# Designing a minibinder against a STAS domain protein

A phenylalanine projects from a helix of the target, a STAS domain-containing protein from Actinomycetota, with valines and charged residues around it. The starting minibinder, 94 residues long, meets this site with three strands and a helix.

Target sequence: MIEIATSPATTTLVITGDLDLAERDQFPEIAARVVGLRRQLLVIDMCAVTFMDSTGAAFLISLADSGRKRGGATVLRGTSDRDLFVLEVCGALDLFRIDRAHRCTDEFPLQGSTS

Starting binder sequence: SENPEDFELAAIVLGDDPEKNEVIIIFGFMSPKGRKVVFPISVPADEEGRKRILELKEKAREIAKSDKGVEELIKVLKELGFDSVEELIEKLRN

Here is the predicted structure of the unmutated complex.
């Protein structure tokens, strides 16, 4: 499940469950919505991601590359060591700012005004 | 002491090197102890090489989806005629 929250400066994607090949049908729609919102900052919240494969990583990379081409930044928060390794193998870890200070909560992380 | 069979196949990435006229598949492995191993395989970018890499990718994807380990990937590498197996085993062991 991918949820989108917005503030004037930020789009926040909250991803719950698997981010993989099986979920790829929704990626073009989500990408189009993120591009259309044109925020300077994209925050990708992975606290509730249970699994990511190379297809899921490619989706995140496409979002980060699109934002970079418009002068924006992409922040990952709530990442596991495995998720970061997948991005590293893809050669794309440097497209992201890693927010290691973010504390994942048990509550729904729906608010996008902070990051 | 990490056995190669304990590693997870976490990543499979295709690429190429046009300057060398090669196609490349990159495997990323993770152990339960947190070791990370990146293992590239390249072949000439002719019709046979592309076919072998694509077949390897598809079989490796099925291994990564299952609870099957590196031992099954080694079998596939041998079946498809890749001679990278000893190098992979050494990298995972060390």
């Amino acid at each position: 499940m991918i949820e989108i929250a917005t503030s004037p400066a930020t789009t926040t994607l909250v991803i719950t469950g698997d981010l993989d090949l099986a979920e790829r049908d929704q990626f073009p729609e989500i990408a189009a919505r993120v591009v259309g919102l044109r925020r300077q900052l994209l925050v990708i919240d992975m606290c509730a991601v249970t699994f990511m494969d190379s297809t899921g990583a490619a989706f995140l990379i496409s979002l980060a590359d699109s934002g970079r081409k418009r002068g924006g930044a992409t922040v990952l928060r709530g990442t596991s060591d495995r998720d970061l390794f997948v991005l590293e193998v893809c050669g794309a870890l440097d497209l992201f700012r890693i927010d290691r200070a973010h504390r994942c909560t048990d509550e729904f992380p729906l608010q996008g005004s902070t990051s | 002491s990490e056995n190669p069979e304990d590693f997870e196949l976490a990543a499979i990435v295709l690429g190429d090197d046009p300057e060398k006229n090669e196609v490349i598949i990159i495997f990323g492995f993770m152990s339960p102890k947190g070791r990370k191993v990146v293992f590239p395989i390249s072949v000439p970018a002719d019709e046979e090489g592309r076919k072998r890499i694509l077949e390897l990718k598809e079989k490796a994807r099925e291994i990564a989806k299952s609870d099957k380990g590196v031992e099954e990937l080694i079998k596939v590498l041998k079946e498809l005629g890749f001679d990278s197996v000893e190098e992979l085993i050494e990298k995972l062991r060390n």

All structures here are computed models, and every binding outcome is predicted from them rather than measured.

Initially, binder M30, K36 and V38 rest against that phenylalanine, target F85. The binder's first strand runs past target R82, S54, V89 and C90, and its first helix reaches target L21.

Each candidate is made from, and compared with, the working design, meaning the best so far. Residues belong to the binder unless marked as the target's.

## Candidate 1

What does G28W/F29L/K36Y do in the second and third strands?

Prediction: The effect is strongly negative. G28 and F29 originally graze target F85, while K36 lies against it and forms a salt bridge with target D81. The variant cannot be placed reliably on the target, and no single replacement can be blamed from this candidate alone.

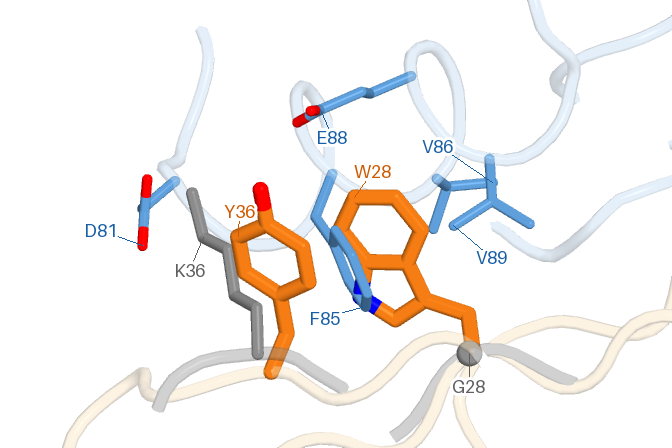
G28W and K36Y are overlaid on the earlier pose near target D81, F85 and V89, with old side chains gray, new ones orange and target residues blue. In every panel, a dashed line is a polar contact in that particular model; only those that persist from model to model count as bonds in the text.

## Candidate 2

How does I12N, in the first strand, fare?

Prediction: It is expected to hurt greatly. I12 makes a backbone hydrogen bond to target S54, and with asparagine no dependable complex emerges. Isoleucine favors strand structure, so it may help hold this segment in position.

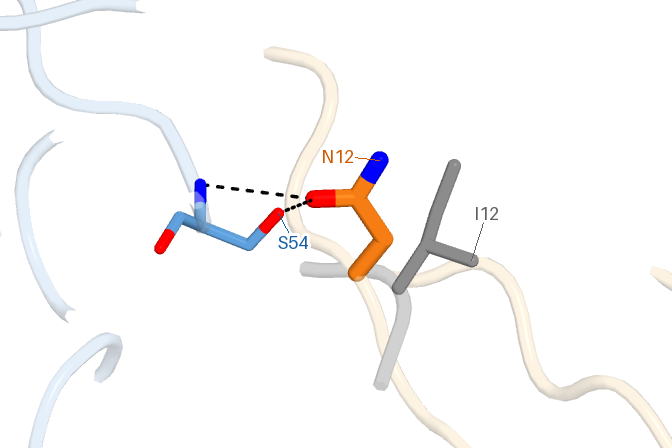
I12N is shown beside target S54.

## Candidate 3

What follows from N3L/F27L/I89L, in a loop, the second strand and the third helix?

Prediction: The set is predicted to strengthen binding. None of these positions keeps steady contact with the target, before or after. Elsewhere, A11 gains packing against target F85, A64 gains a backbone hydrogen bond to target R82, and K36 switches its salt bridge from target D81 to E88.

The benefit is presumably indirect, perhaps through the binder's own packing, and cannot be assigned to one replacement. All three enter the working design.

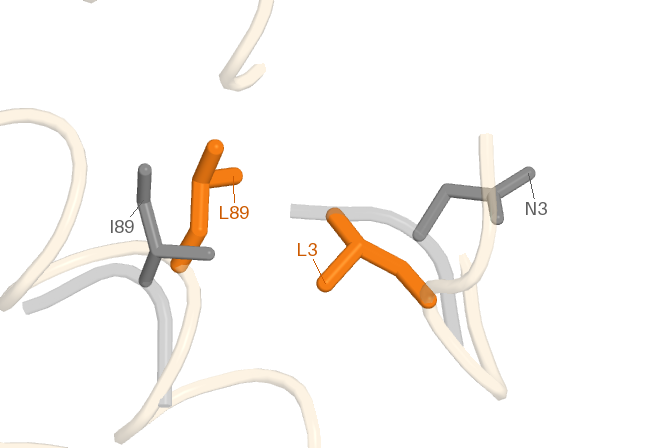
N3L and I89L are shown, with no target residue near enough to draw.

## Candidate 4

What does G28W do by itself?

Prediction: Binding is expected to weaken sharply. G28 only brushes target F85, and tryptophan leaves no credible binding arrangement. Glycine probably leaves room for the target's ring, and filling that room could also account for candidate 1.

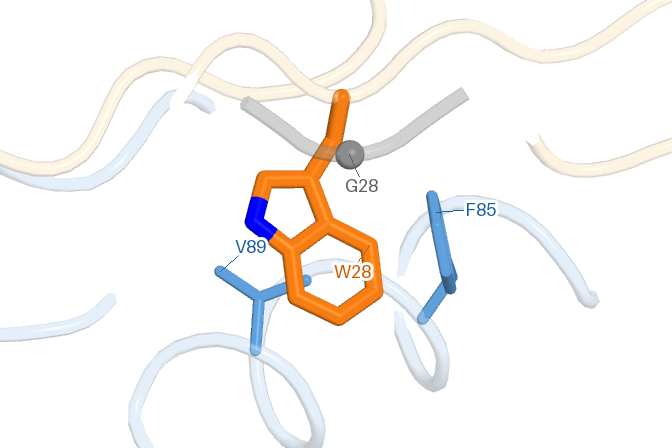
G28W is shown with target F85 and V89.

## Candidate 5

What about E8N/L9H/K65L, in the first strand and first helix?

Prediction: The predicted effect is large and negative. E8 and L9 skim target R82; H9 still does, while N8 has no steady contact. K65 gives up salt bridges to target D18 and D20 and packing on target F51, as leucine merely grazes target R82.

The binder shifts: L14 gains a backbone hydrogen bond to target S54, but A10 loses packing on target R82 and F85, and A11 on target V86. Removing a positive charge beside the aspartates is a plausible cause, though it is not isolated.

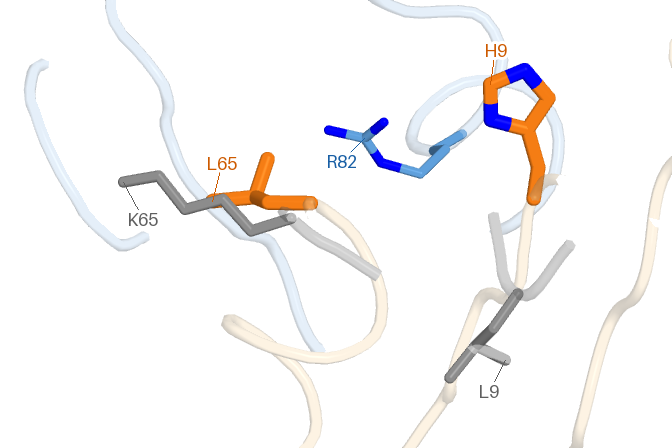
K65L and L9H appear near target R82, with the old binder overlaid on the new pose.

## Candidate 6

How does the first strand respond to A10L?

Prediction: Leucine is expected to hurt badly. A10 nestles against target R82 and F85, with a backbone hydrogen bond to the arginine. L10 retains only the arginine packing, suggesting that a larger side chain spoils the close fit.

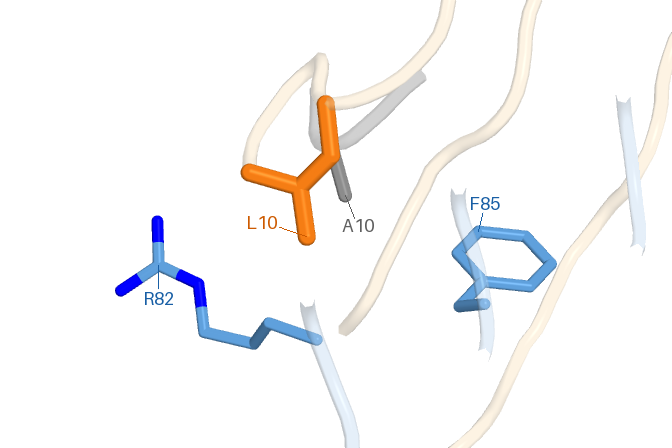
A10L is shown with target R82 and F85.

## Candidate 7

What comes of A10P/V38N/G69A?

Prediction: Binding is predicted to weaken greatly. P10 still packs against target R82 and F85 but loses the backbone hydrogen bond. In the third strand, V38's packing on target F85 fades to light contact with target F85 and V89, and M30 loses its packing on target R82. Loop position 69 has no steady contact either way. Proline's constrained backbone and asparagine's polarity could each contribute.

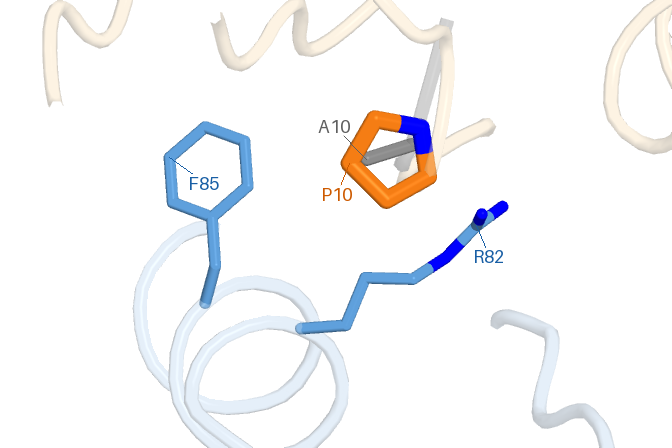
A10P appears beside target R82 and F85.

## Candidate 8

What happens with I12E/R61M/A64T?

Prediction: The effect is strongly negative. In the working design, I12 hydrogen-bonds to target S54, R61 pairs with target D20 and D53, and A64 contacts target F51 and R82. The variant has no trustworthy placement. Adding an acid and removing a base may suit this acidic patch poorly, but the replacements cannot be separated.

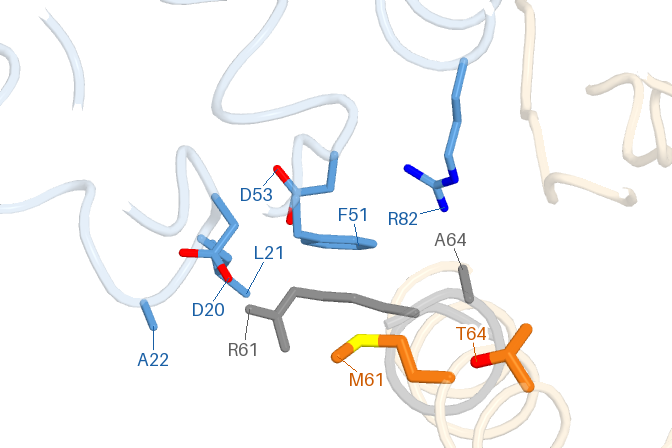
R61M and A64T are overlaid on the earlier pose near target D20, F51, D53 and R82.

## Candidate 9

How does I12F/G28L/K65R compare?

Prediction: It is expected to hurt severely. No reliable complex remains to show what becomes of I12's bond to target S54, or K65's contacts with target D18, D20 and F51. Arginine preserves the charge, while leucine may crowd target F85, as suspected for G28W. Any of the three could still be responsible.

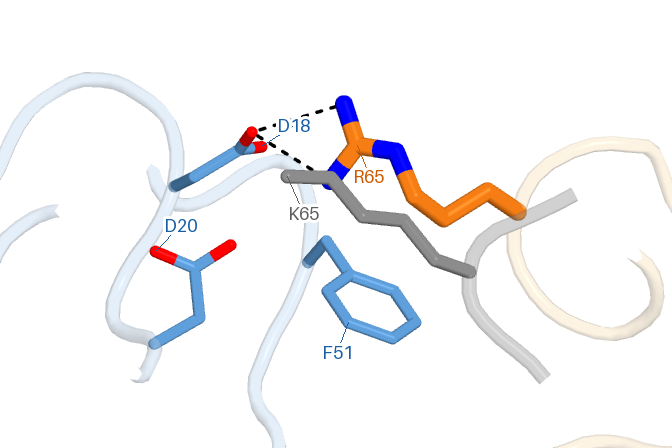
K65R is shown with target D18, D20 and F51.

## Candidate 10

What is the effect of A11W in the first strand?

Prediction: Much weaker binding is expected. Alanine's methyl group sits against target F85, V86 and V89, whereas the tryptophan variant finds no convincing position. This hydrophobic spot probably lacks space for so large a ring system.

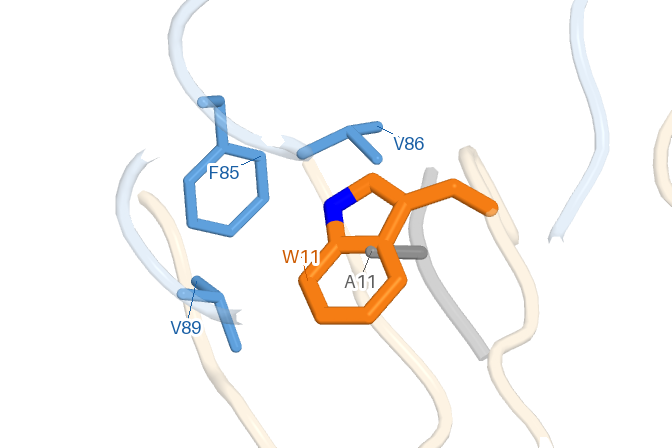
A11W appears with target F85, V86 and V89.

## Candidate 11

What does adding a hydroxyl through F29Y do?

Prediction: The predicted effect is strongly negative. F29 has only glancing contact with target F85, yet tyrosine leaves the binder's placement uncertain. The contacts do not explain this; the hydroxyl may disturb the binder's own fold.

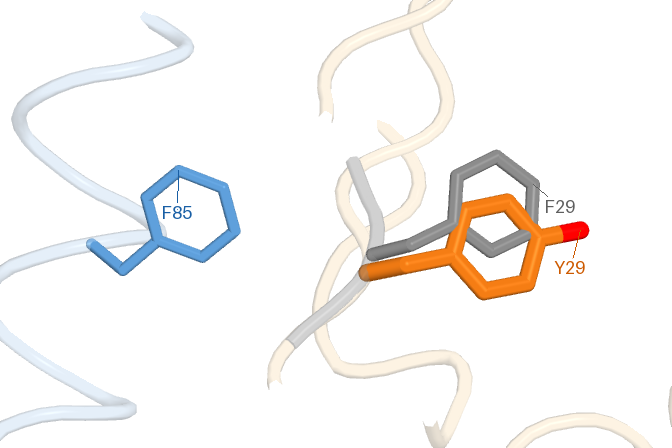
F29Y is shown near target F85.

## Candidate 12

How does V37I/V38W/A64W fare in the third strand and first helix?

Prediction: It is predicted to weaken binding. Position 37 still grazes target F85, while position 38 moves its packing from target F85 to V89. W64 keeps alanine's contacts and adds packing on target R82.

Elsewhere, I12 gains packing on target F51, the hydrogen bond to target S54 passes from I12 to L14, and K57 pairs with target D53. However, A11 loses packing on target V89, and M30 on target R82. The new contacts apparently do not make up for those lost.

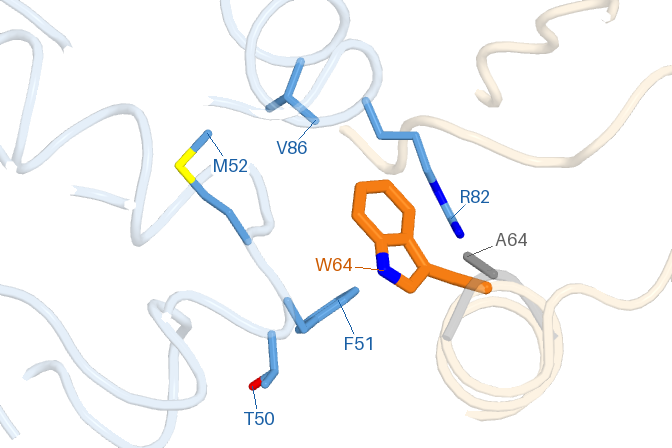
A64W appears near target F51, M52 and R82, with the old binder overlaid on the new pose.

## Candidate 13

What does K57Y do in the first helix?

Prediction: It is expected to help greatly. Lysine scarcely reaches target S54, whereas tyrosine packs against target L21 and D53 and hydrogen-bonds to that aspartate. A ring tipped with a hydroxyl seems well suited to this mixed nonpolar and polar surface.

I12's bond with target S54 now runs backbone to backbone, L14 gains a backbone hydrogen bond to the same serine, and R61 settles against target F51. A11's packing on target V89 and R61's salt bridge to target D53 are lost. K57Y joins the working design.

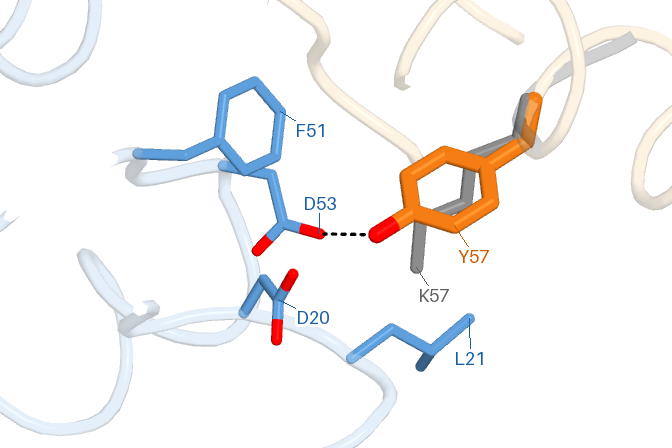
K57Y appears near target L21, F51 and D53, with the old binder overlaid on the new pose.

## Candidate 14

What follows from A10V?

Prediction: A large weakening of binding is predicted. Valine packs against target R82 and F85 as alanine does, but Y57 loses its packing on target L21. The branched side chain may nudge the binder enough to loosen a distant contact.

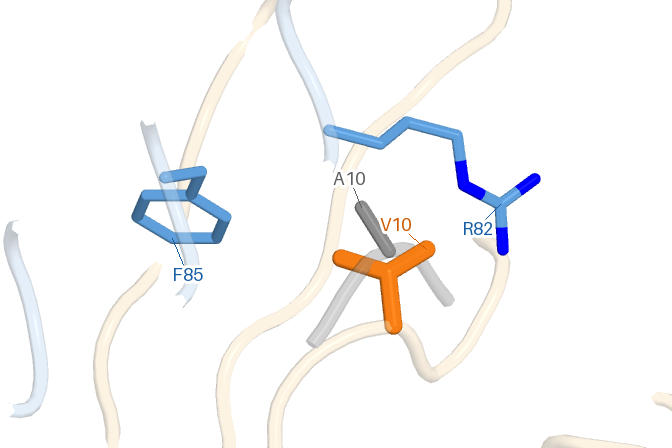
A10V is shown with target R82 and F85.

## Candidate 15

What does V37I do alone?

Prediction: The effect is essentially neutral, and the working design keeps valine. Either side chain only brushes target F85. This points toward one or both tryptophans as the problem in candidate 12, although the working design has since changed.

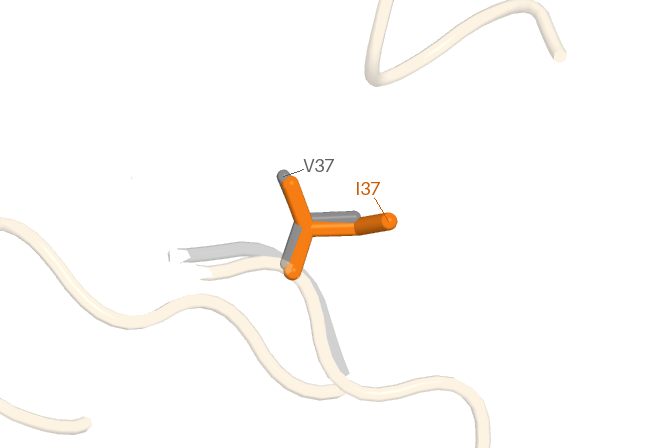
V37I is shown, with no target residue close enough to include.

## Candidate 16

How does the first helix respond to R61L?

Prediction: The replacement is expected to hurt. Leucine keeps the packing on target F51 and adds some on target D53, but cannot make arginine's salt bridge to target D20. M30 also loses packing on target R82, and Y57 on target L21. Positive charge appears useful here.

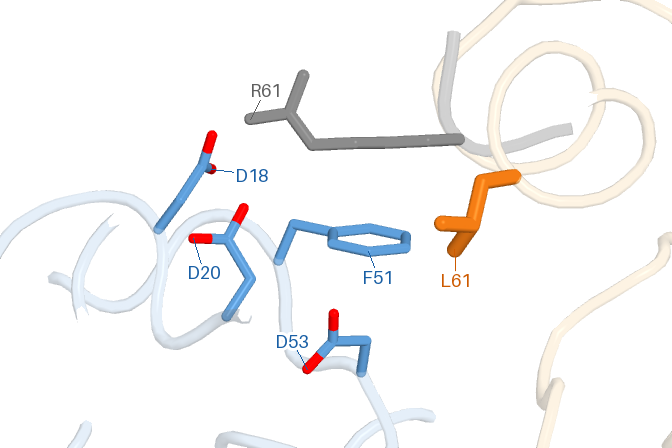
R61L appears with target D18, D20, F51 and D53.

## Candidate 17

What about L54M, earlier in the same helix?

Prediction: The predicted effect is positive. Leucine hardly reaches target L21, while methionine packs against it. The longer, flexible side chain probably closes a gap beside Y57. L54M is carried into the working design.

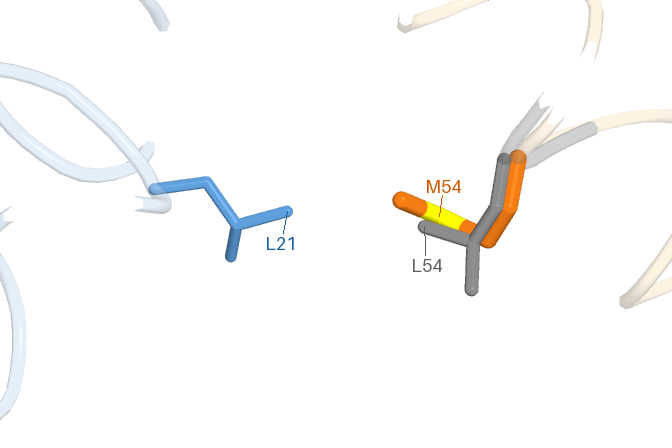
L54M is shown beside target L21.

## Candidate 18

What does V13Q do in the first strand?

Prediction: It is predicted to weaken binding greatly. Valine fits against target S54, V89 and C90, and glutamine keeps only the cysteine contact. I12 and L14 lose their hydrogen bonds to target S54, and A11 slides from target F85 to V89. A compact nonpolar side chain here seems to anchor the strand.

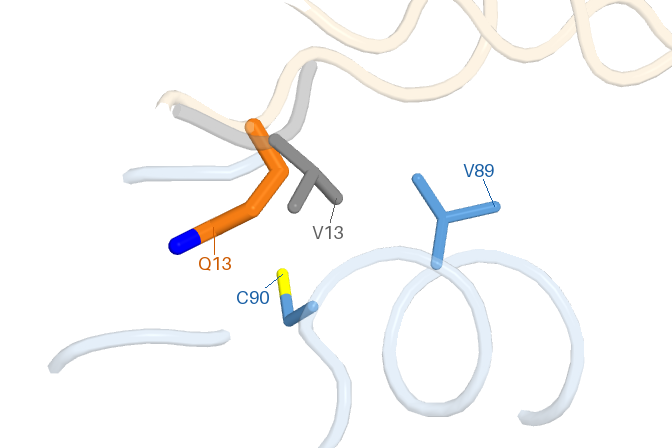
V13Q appears near target V89 and C90, with the old binder overlaid on the new pose.

## Candidate 19

How does A10W fare?

Prediction: The effect is strongly negative. Tryptophan keeps alanine's packing on target R82 and F85, adds target D81 and makes a backbone hydrogen bond to target R82, while M30 loses its packing on target F85. These contacts alone do not explain so large a drop. Together with leucine, proline and valine, the result suggests that the position tolerates little beyond alanine's size.

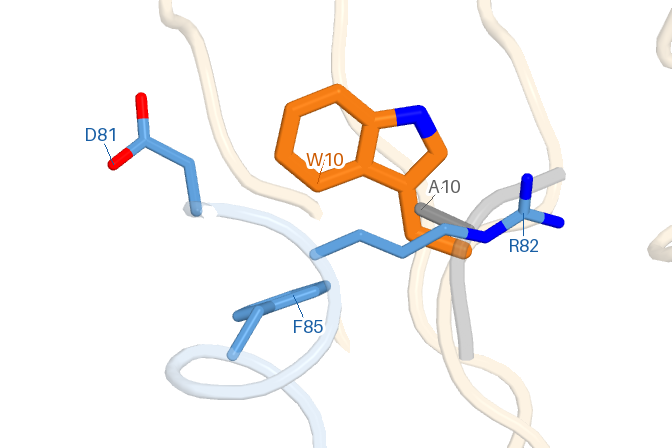
A10W is shown with target D81, R82 and F85.

## The resulting design

The best design overall is candidate 17, which carries N3L/F27L/L54M/K57Y/I89L. It is predicted to bind far better than the start, and its interface is modelled with confidence.

Final binder sequence: SELPEDFELAAIVLGDDPEKNEVIIILGFMSPKGRKVVFPISVPADEEGRKRIMELYEKAREIAKSDKGVEELIKVLKELGFDSVEELLEKLRN

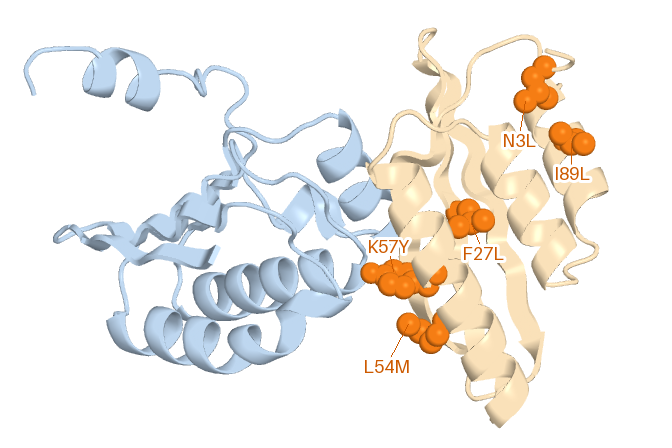
The final complex shows the target in pale blue and the binder in pale orange, with side chains that differ from the start as orange spheres.

## What this target wants from a binder

Around target F85, the predictions favor small residues at A10, A11 and G28, with M30, K36 and V38 packing against the ring. Along the first strand they favor branched, nonpolar I12 and V13, with backbone hydrogen bonds from I12 and L14 to target S54.

On the first helix, they favor flexible, nonpolar M54 against target L21, aromatic Y57 spanning target L21 and D53, and positive R61 and K65 facing the acidic patch of target D18 and D20.

They argue against added bulk at positions 10, 11 and 28, polar side chains at 12 and 13, tyrosine at 29, and loss of charge at 61 and possibly 65.